The target is a C2 domain-containing protein from Streptomyces.

Target sequence: MGVLKIGRLECIKQEDWNGKDDIYITINGGKPVYSTQIGEDGKRDINKSFRFEGDVAVVRMYESDSADDDDLLGEQVPLAGYGEMKFREDDAYYTLSYKLEP

Starting minibinder sequence: QQSAANLSPAQRNRILMELQDRGQDLLDAAARGGEVTENEIRRIVDEAIEQNPVMERRLRAFLEWLLRFVMRLQRRARRKRRKQ

Predicted complex (target, then binder):
């Protein structure tokens, strides 16, 4: 059991070069906890805390496509009390800043 | 083996960030078809447990995740090569 605070989302390189990415985030396989439409150099201040079950939070980021299956952009398990998670699959590059609460 | 007991919060954070980075390097190697062994993964996590024993339970859960993900990436890379 823990609490993960997600701070800022940054898009350094979008997966889809044509237009903006529709991205969403899950924790431990649950329903999306955040979604947004974002493009390169875009930033979103999420600043929300999420409770999770178990010893770690497995954070996954996906890009949704109206025509095809969603693409996994990356999967991360934060350990440090604060830091940055990087999601770099499929030629995308996103970061999420975070804090782990006790 | 005794040195980690009195780390500051910032020092602990740095050690954990380094473990996360080393874990990512292994994932990247596995994705490229490189050979990553279970012993190598365990060694990296065991070193972190020695440095920060109060987090052993969380670090072992991280180890379980990392093992599964590396093995998945290696299997995917092997299938990709066989299709070529």
């Amino acid at each position: 059991m823990g609490v993960l605070k997600i701070g800022r989302l940054e898009c350094i390189k979008q997966e889809d070069w044509n237009g903006k990415d529709d991205i969403y985030i899950t924790i431990n396989g649950g329903k999306p906890v955040y979604s947004t439409q974002i493009g390169e150099d875009g930033k979103r201040d999420i600043n929300k805390s999420f409770r999770f079950e178990g010893d770690v939070a497995v954070v996954r980021m996906y890009e949704s496509d109206s025509a095809d299956d969603d693409d996994l952009l990356g999967e991360q398990v934060p350990l440090a009390g604060y830091g940055e998670m990087k999601f770099r699959e499929d030629d995308a590059y996103y970061t999420l800043s975070y804090k782990l609460e006790p | 083996q005794q040195s980690a007991a009195n780390l500051s919060p910032a020092q602990r954070n740095r050690i954990l960030m380094e473990l996360q980075d080393r874990g990512q390097d292994l994932l990247d190697a596995a994705a490229r078809g490189g050979e990553v062994t279970e012993n190598e993964i365990r060694r990296i996590v065991d070193e972190a447990i020695e440095q920060n024993p109060v987090m052993e339970r969380r670090l072992r859960a991280f180890l379980e995740w990392l093992l599964r993900f590396v093995m998945r990436l290696q299997r995917r890379a092997r299938r990709k090569r066989r299709k070529q």

All structures and changes in binding described here come from computation, not measurement.

The first step applies p.Gln20Leu to the starting binder, our initial reference. Gln20, in helix 1, rests against target Pro78 and Leu79 and hydrogen-bonds to target Tyr98 and the backbone of Leu79 and Ala80. For this variant, predicted affinity falls. Leu20 keeps only the contact with target Leu79, so the lost hydrogen bonds are the likely cost.

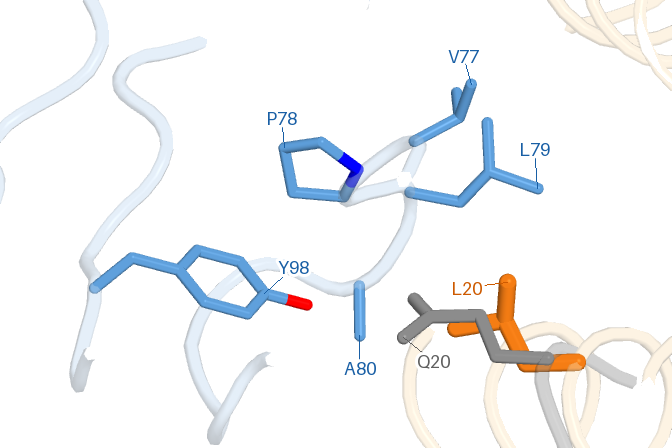
The p.Gln20Leu site, with the old side chain gray, the new one orange, and target residues including Leu79, Ala80 and Tyr98 blue. Each close-up shows one of several predicted models, with close polar atoms joined by dashes; the description keeps to bonds found in a majority of the models.

Consider p.Leu19Gly with p.Arg58Lys, in helices 1 and 3, where both original residues touch target Leu79. Relative to the reference, predicted affinity is greatly lowered. Gly19 makes no lasting contact, Lys58 shifts to target Asp55, and binder Leu59 also leaves target Leu79. Uncovering that hydrophobic side chain probably hurts, though neither mutation can be blamed alone.

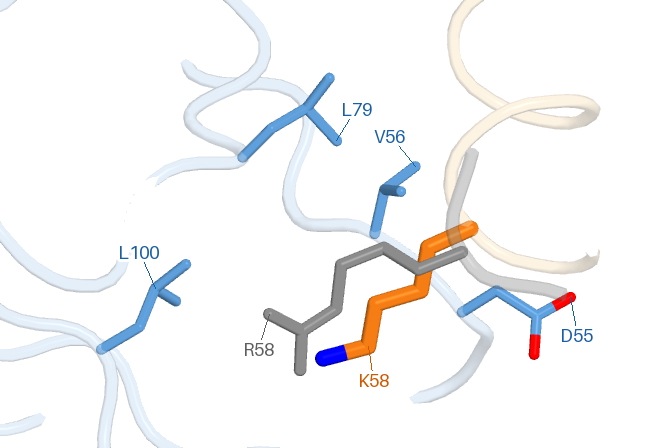
The p.Arg58Lys site beside target Asp55, Val56 and Leu79.

Next, p.Trp65Tyr changes a helix 3 residue that lies across target Val58, Glu75, Gln76 and Val77 and hydrogen-bonds to that glutamate. After this mutation, modelled affinity is lower. Tyr65 loses the hydrogen bond and the contact with target Gln76, suggesting that the smaller ring spans this patch less well.

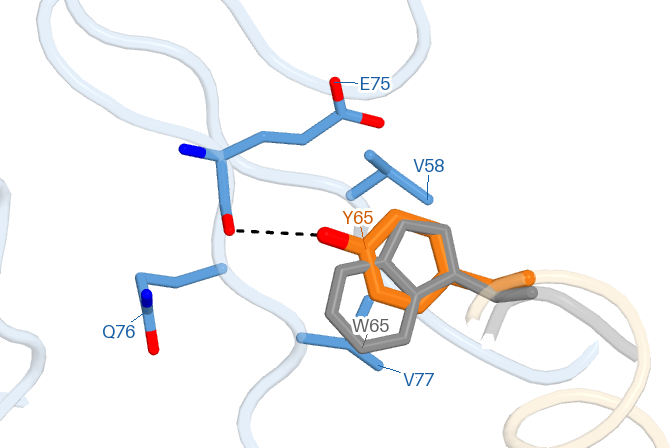
The p.Trp65Tyr site with target Val58, Glu75, Gln76 and Val77.

In helix 3, p.Phe62Arg replaces a ring touching target Val77 and Leu79, while p.Arg72Lys alters a salt-bridge partner of target Glu75. Their predicted effect on binding is a large reduction. No reliable bound arrangement emerges, so a penalty for burying charge at position 62 is only a plausible explanation.

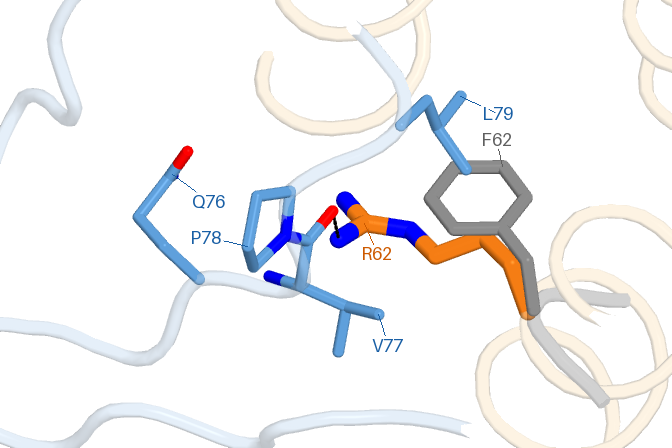
The p.Phe62Arg site near target Val77 and Leu79.

The next step pairs p.Asn13Leu with p.Ala61Phe. Asn13, in helix 1, touches target Ala80 and Tyr82 and hydrogen-bonds to the target backbone at Gly81 and Tyr82; Ala61, in helix 3, touches target Val56. For this variant, computed affinity falls steeply. Leu13 retains only target Ala80, Phe61 adds target Asp55, and binder Trp65 loses target Val58. Lost hydrogen bonds or crowding may outweigh the new salt bridges from binder Arg72 and Arg76.

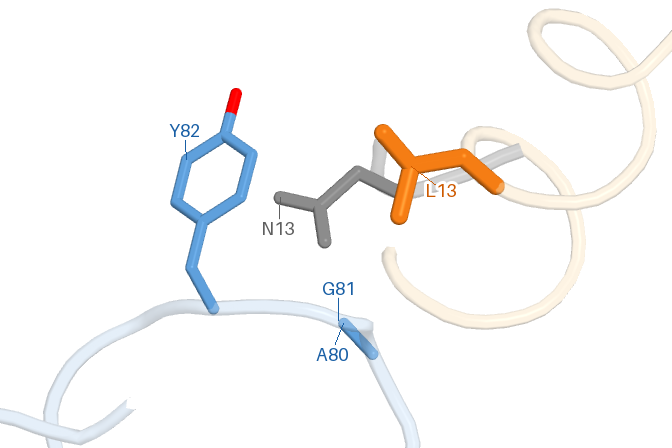
The p.Asn13Leu site with target Ala80, Gly81 and Tyr82.

Consider p.Trp65Asp, which replaces the ring covering target Val58 and Glu75 through Val77. Predicted affinity is sharply lowered relative to the reference. The binder cannot be placed with confidence, but a short acid would presumably leave the valines uncovered and repel the glutamate.

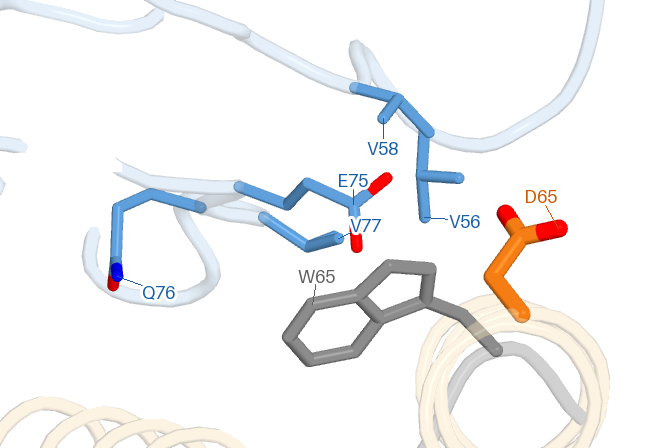
The p.Trp65Asp site near target Val58, Glu75 and Val77.

With p.Phe62Gln, only the ring against target Val77 and Leu79 changes. After this mutation, expected affinity is much lower. The complex is again uncertain, yet the result suggests that even an uncharged polar group suits this hydrophobic spot poorly.

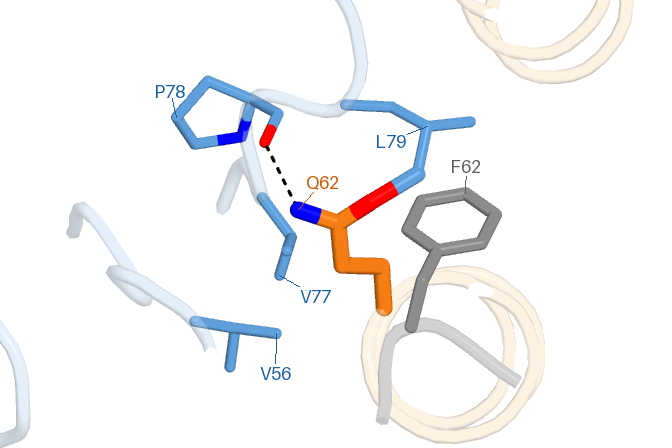
The p.Phe62Gln site with target Val56, Val77 and Leu79.

The mutation p.Arg57Tyr replaces a helix 3 arginine that leans on target Asp55 and forms a salt bridge with it. Judged against the reference, the predicted effect on binding is a reduction. Tyr57 only grazes the aspartate, and the missing charge pair probably accounts for the loss.

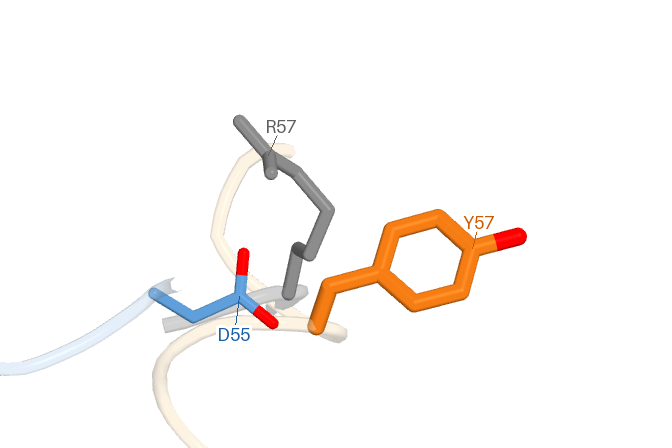
The p.Arg57Tyr site beside target Asp55.

Now p.Gln20Tyr and p.Arg57Lys revisit the hydrogen bonds to target Leu79, Ala80 and Tyr98 and the salt bridge to target Asp55. For this variant, predicted affinity falls. Tyr20 touches target Leu79 but trades the original hydrogen bonds for one to target Gln76, while Lys57 scarcely reaches the aspartate. Binder Asn13 also loses contacts, although Met17 and Arg76 gain some. Either mutation could be responsible; notice that keeping a charge need not keep a salt bridge.

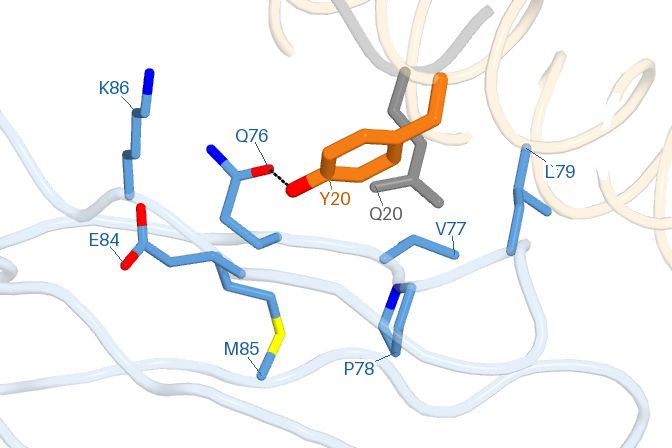
The p.Gln20Tyr site with target Gln76, Pro78 and Leu79.

Consider p.Met17Leu with p.Phe62Glu. Met17, in helix 1, brushes target Ala80 and Tyr82, and Phe62 sits against target Val77 and Leu79. Modelled affinity is greatly lowered, and no dependable complex results. The acid at position 62 is the likelier cause, given the glutamine result there, but this step does not isolate it.

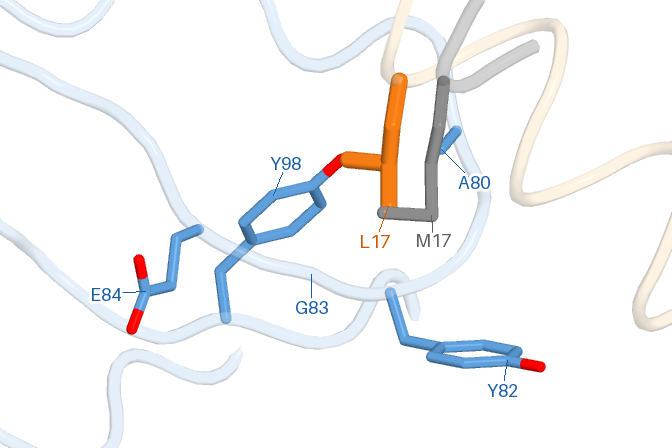
The p.Met17Leu site near target Ala80, Tyr82 and Tyr98.

Within helix 1, p.Leu16Ala trims a residue touching target Leu79 and Ala80, and p.Leu27Gln changes one with no persistent target contact. After these mutations, predicted affinity is higher, and this variant replaces the start as the reference. Ala16 still touches target Leu79, and Gln27 hydrogen-bonds to target Gln76. Binder Arg72 and Arg76 gain salt bridges to target Glu89 and Asp90, respectively. These polar additions may outweigh the hydrogen bond that binder Asn13 loses to target Tyr82.

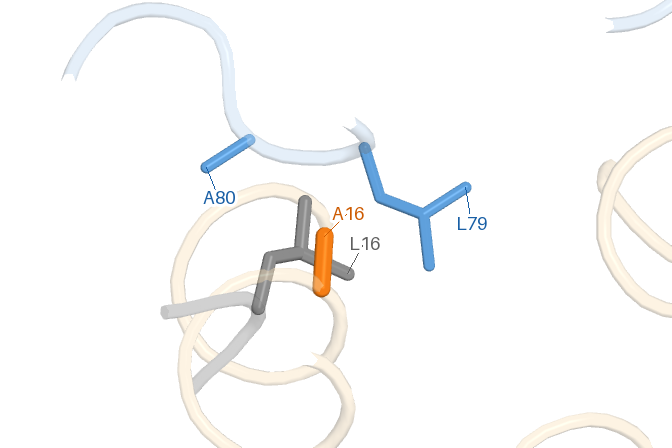
The p.Leu16Ala site with target Leu79 and Ala80.

On this background, p.Asn13Thr changes the residue hydrogen-bonded to the backbone of target Gly81, and p.Ala61Gln enlarges the one against target Val56. The computed effect on binding is a reduction. Thr13 has no stable contact, while Gln61 touches target Asp55 and Val56. As before, loss of the asparagine's bonding cannot be separated from added bulk at position 61.

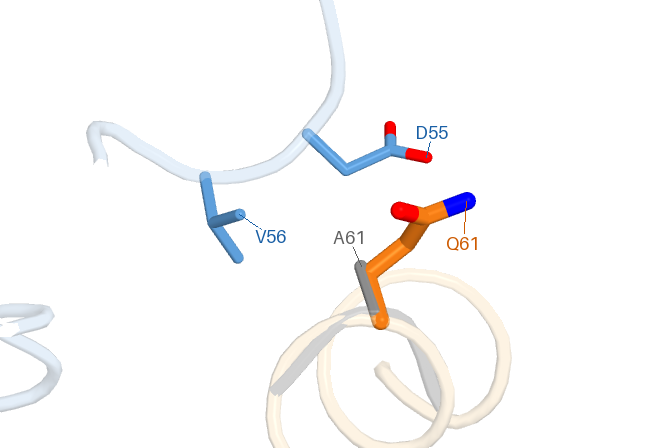
The p.Ala61Gln site beside target Asp55 and Val56.

Next come p.Phe62Asn and p.Phe69Arg in helix 3, replacing one ring on target Val77 and Leu79 and another on target Glu75. For this variant, predicted affinity falls far below the reference. Arg69 forms salt bridges with target Glu75 and Glu89, but Asn62 loses target Val77, and the recently gained bonds from binder Gln27, Arg72 and Arg76 disappear. The new charge pairs seem unable to offset a polar residue at position 62.

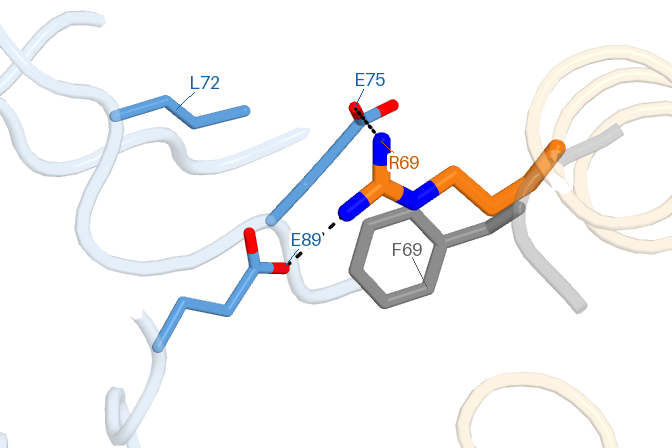
The p.Phe69Arg site with target Leu72, Glu75 and Glu89.

Consider p.Arg76Lys, at a helix 3 position that forms salt bridges with target Glu89 and Asp90. Predicted affinity is raised, and the mutation joins the reference. Lys76 keeps both bridges, and binder Phe69 gains a contact with target Gly74. These similar contacts do not clearly explain the gain.

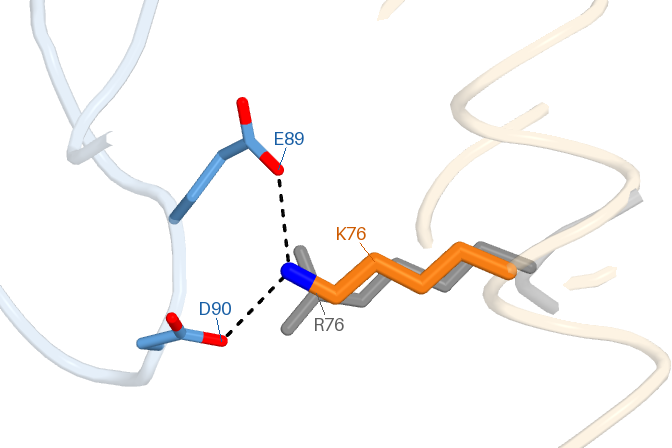
The p.Arg76Lys site beside target Glu89 and Asp90.

Also in helix 3, p.Leu59Tyr and p.Phe69Leu change residues touching target Leu79 and target Gly74 and Glu75, respectively. After this step, expected affinity is higher, and both mutations are carried forward. Tyr59 stays on target Leu79 and Leu69 on target Glu75. Binder Arg58 gains a hydrogen bond to the backbone of target Asp55, and binder Arg72 a salt bridge to target Glu75, while helix 1 sheds some packing. Helix 3 may settle more favorably, through either mutation or both.

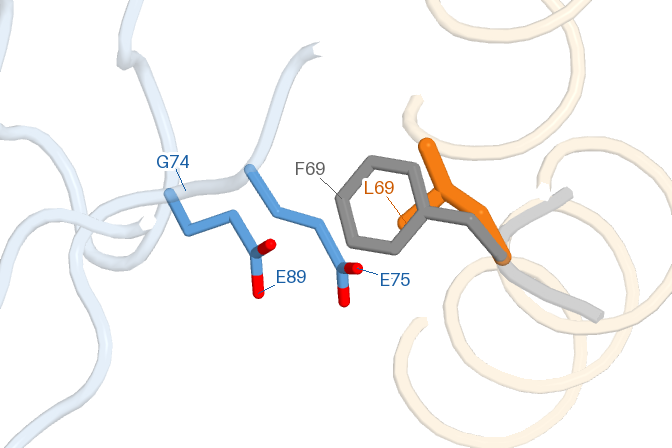
The p.Phe69Leu site with target Gly74, Glu75 and Glu89.

The pair p.Leu19Phe and p.Phe62Met alters two residues against target Leu79, the second also touching target Val77. Judged against the reference, the predicted effect on binding is a reduction. Both new side chains keep those partners, and nearby contacts are both gained and lost, leaving the cause unclear. Shape may matter as well as hydrophobicity.

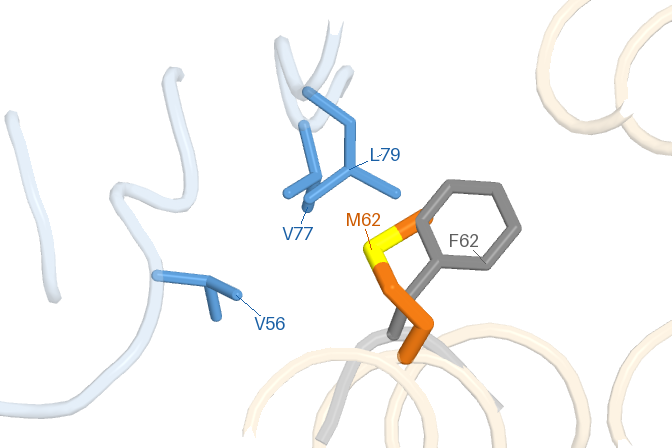
The p.Phe62Met site near target Val56, Val77 and Leu79.

The best design carries p.Leu16Ala, p.Leu27Gln, p.Leu59Tyr, p.Phe69Leu and p.Arg76Lys. It has a confidently modelled interface and is predicted to bind far better than the start.

Its sequence is: QQSAANLSPAQRNRIAMELQDRGQDLQDAAARGGEVTENEIRRIVDEAIEQNPVMERRYRAFLEWLLRLVMRLQRKARRKRRKQ

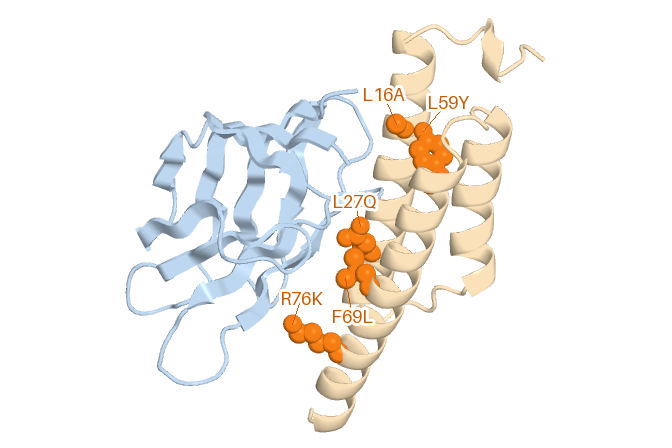
The whole final complex, with the target pale blue, the binder pale orange, and side chains that differ from the start as orange spheres.

For this target, the predictions favor a hydrophobic center: binder Phe62 against target Val77 and Leu79, Trp65 across target Val58 and Glu75 through Val77, and Leu19 and Tyr59 helping to cover target Leu79. Around it, they favor hydrogen-bonding amides, most clearly binder Gln20 and, on evidence from paired mutations, Asn13 and Gln27. Positive side chains suit the acidic edges, with binder Arg57 at target Asp55, Arg72 at target Glu75 and Glu89, and Lys76 at target Glu89 and Asp90. In the binder, the predictions argue against polar or charged residues at 62, smaller or acidic ones at 65, giving up the hydrogen bonds at 20 or the salt bridge at 57, and, more tentatively, bulk at 61.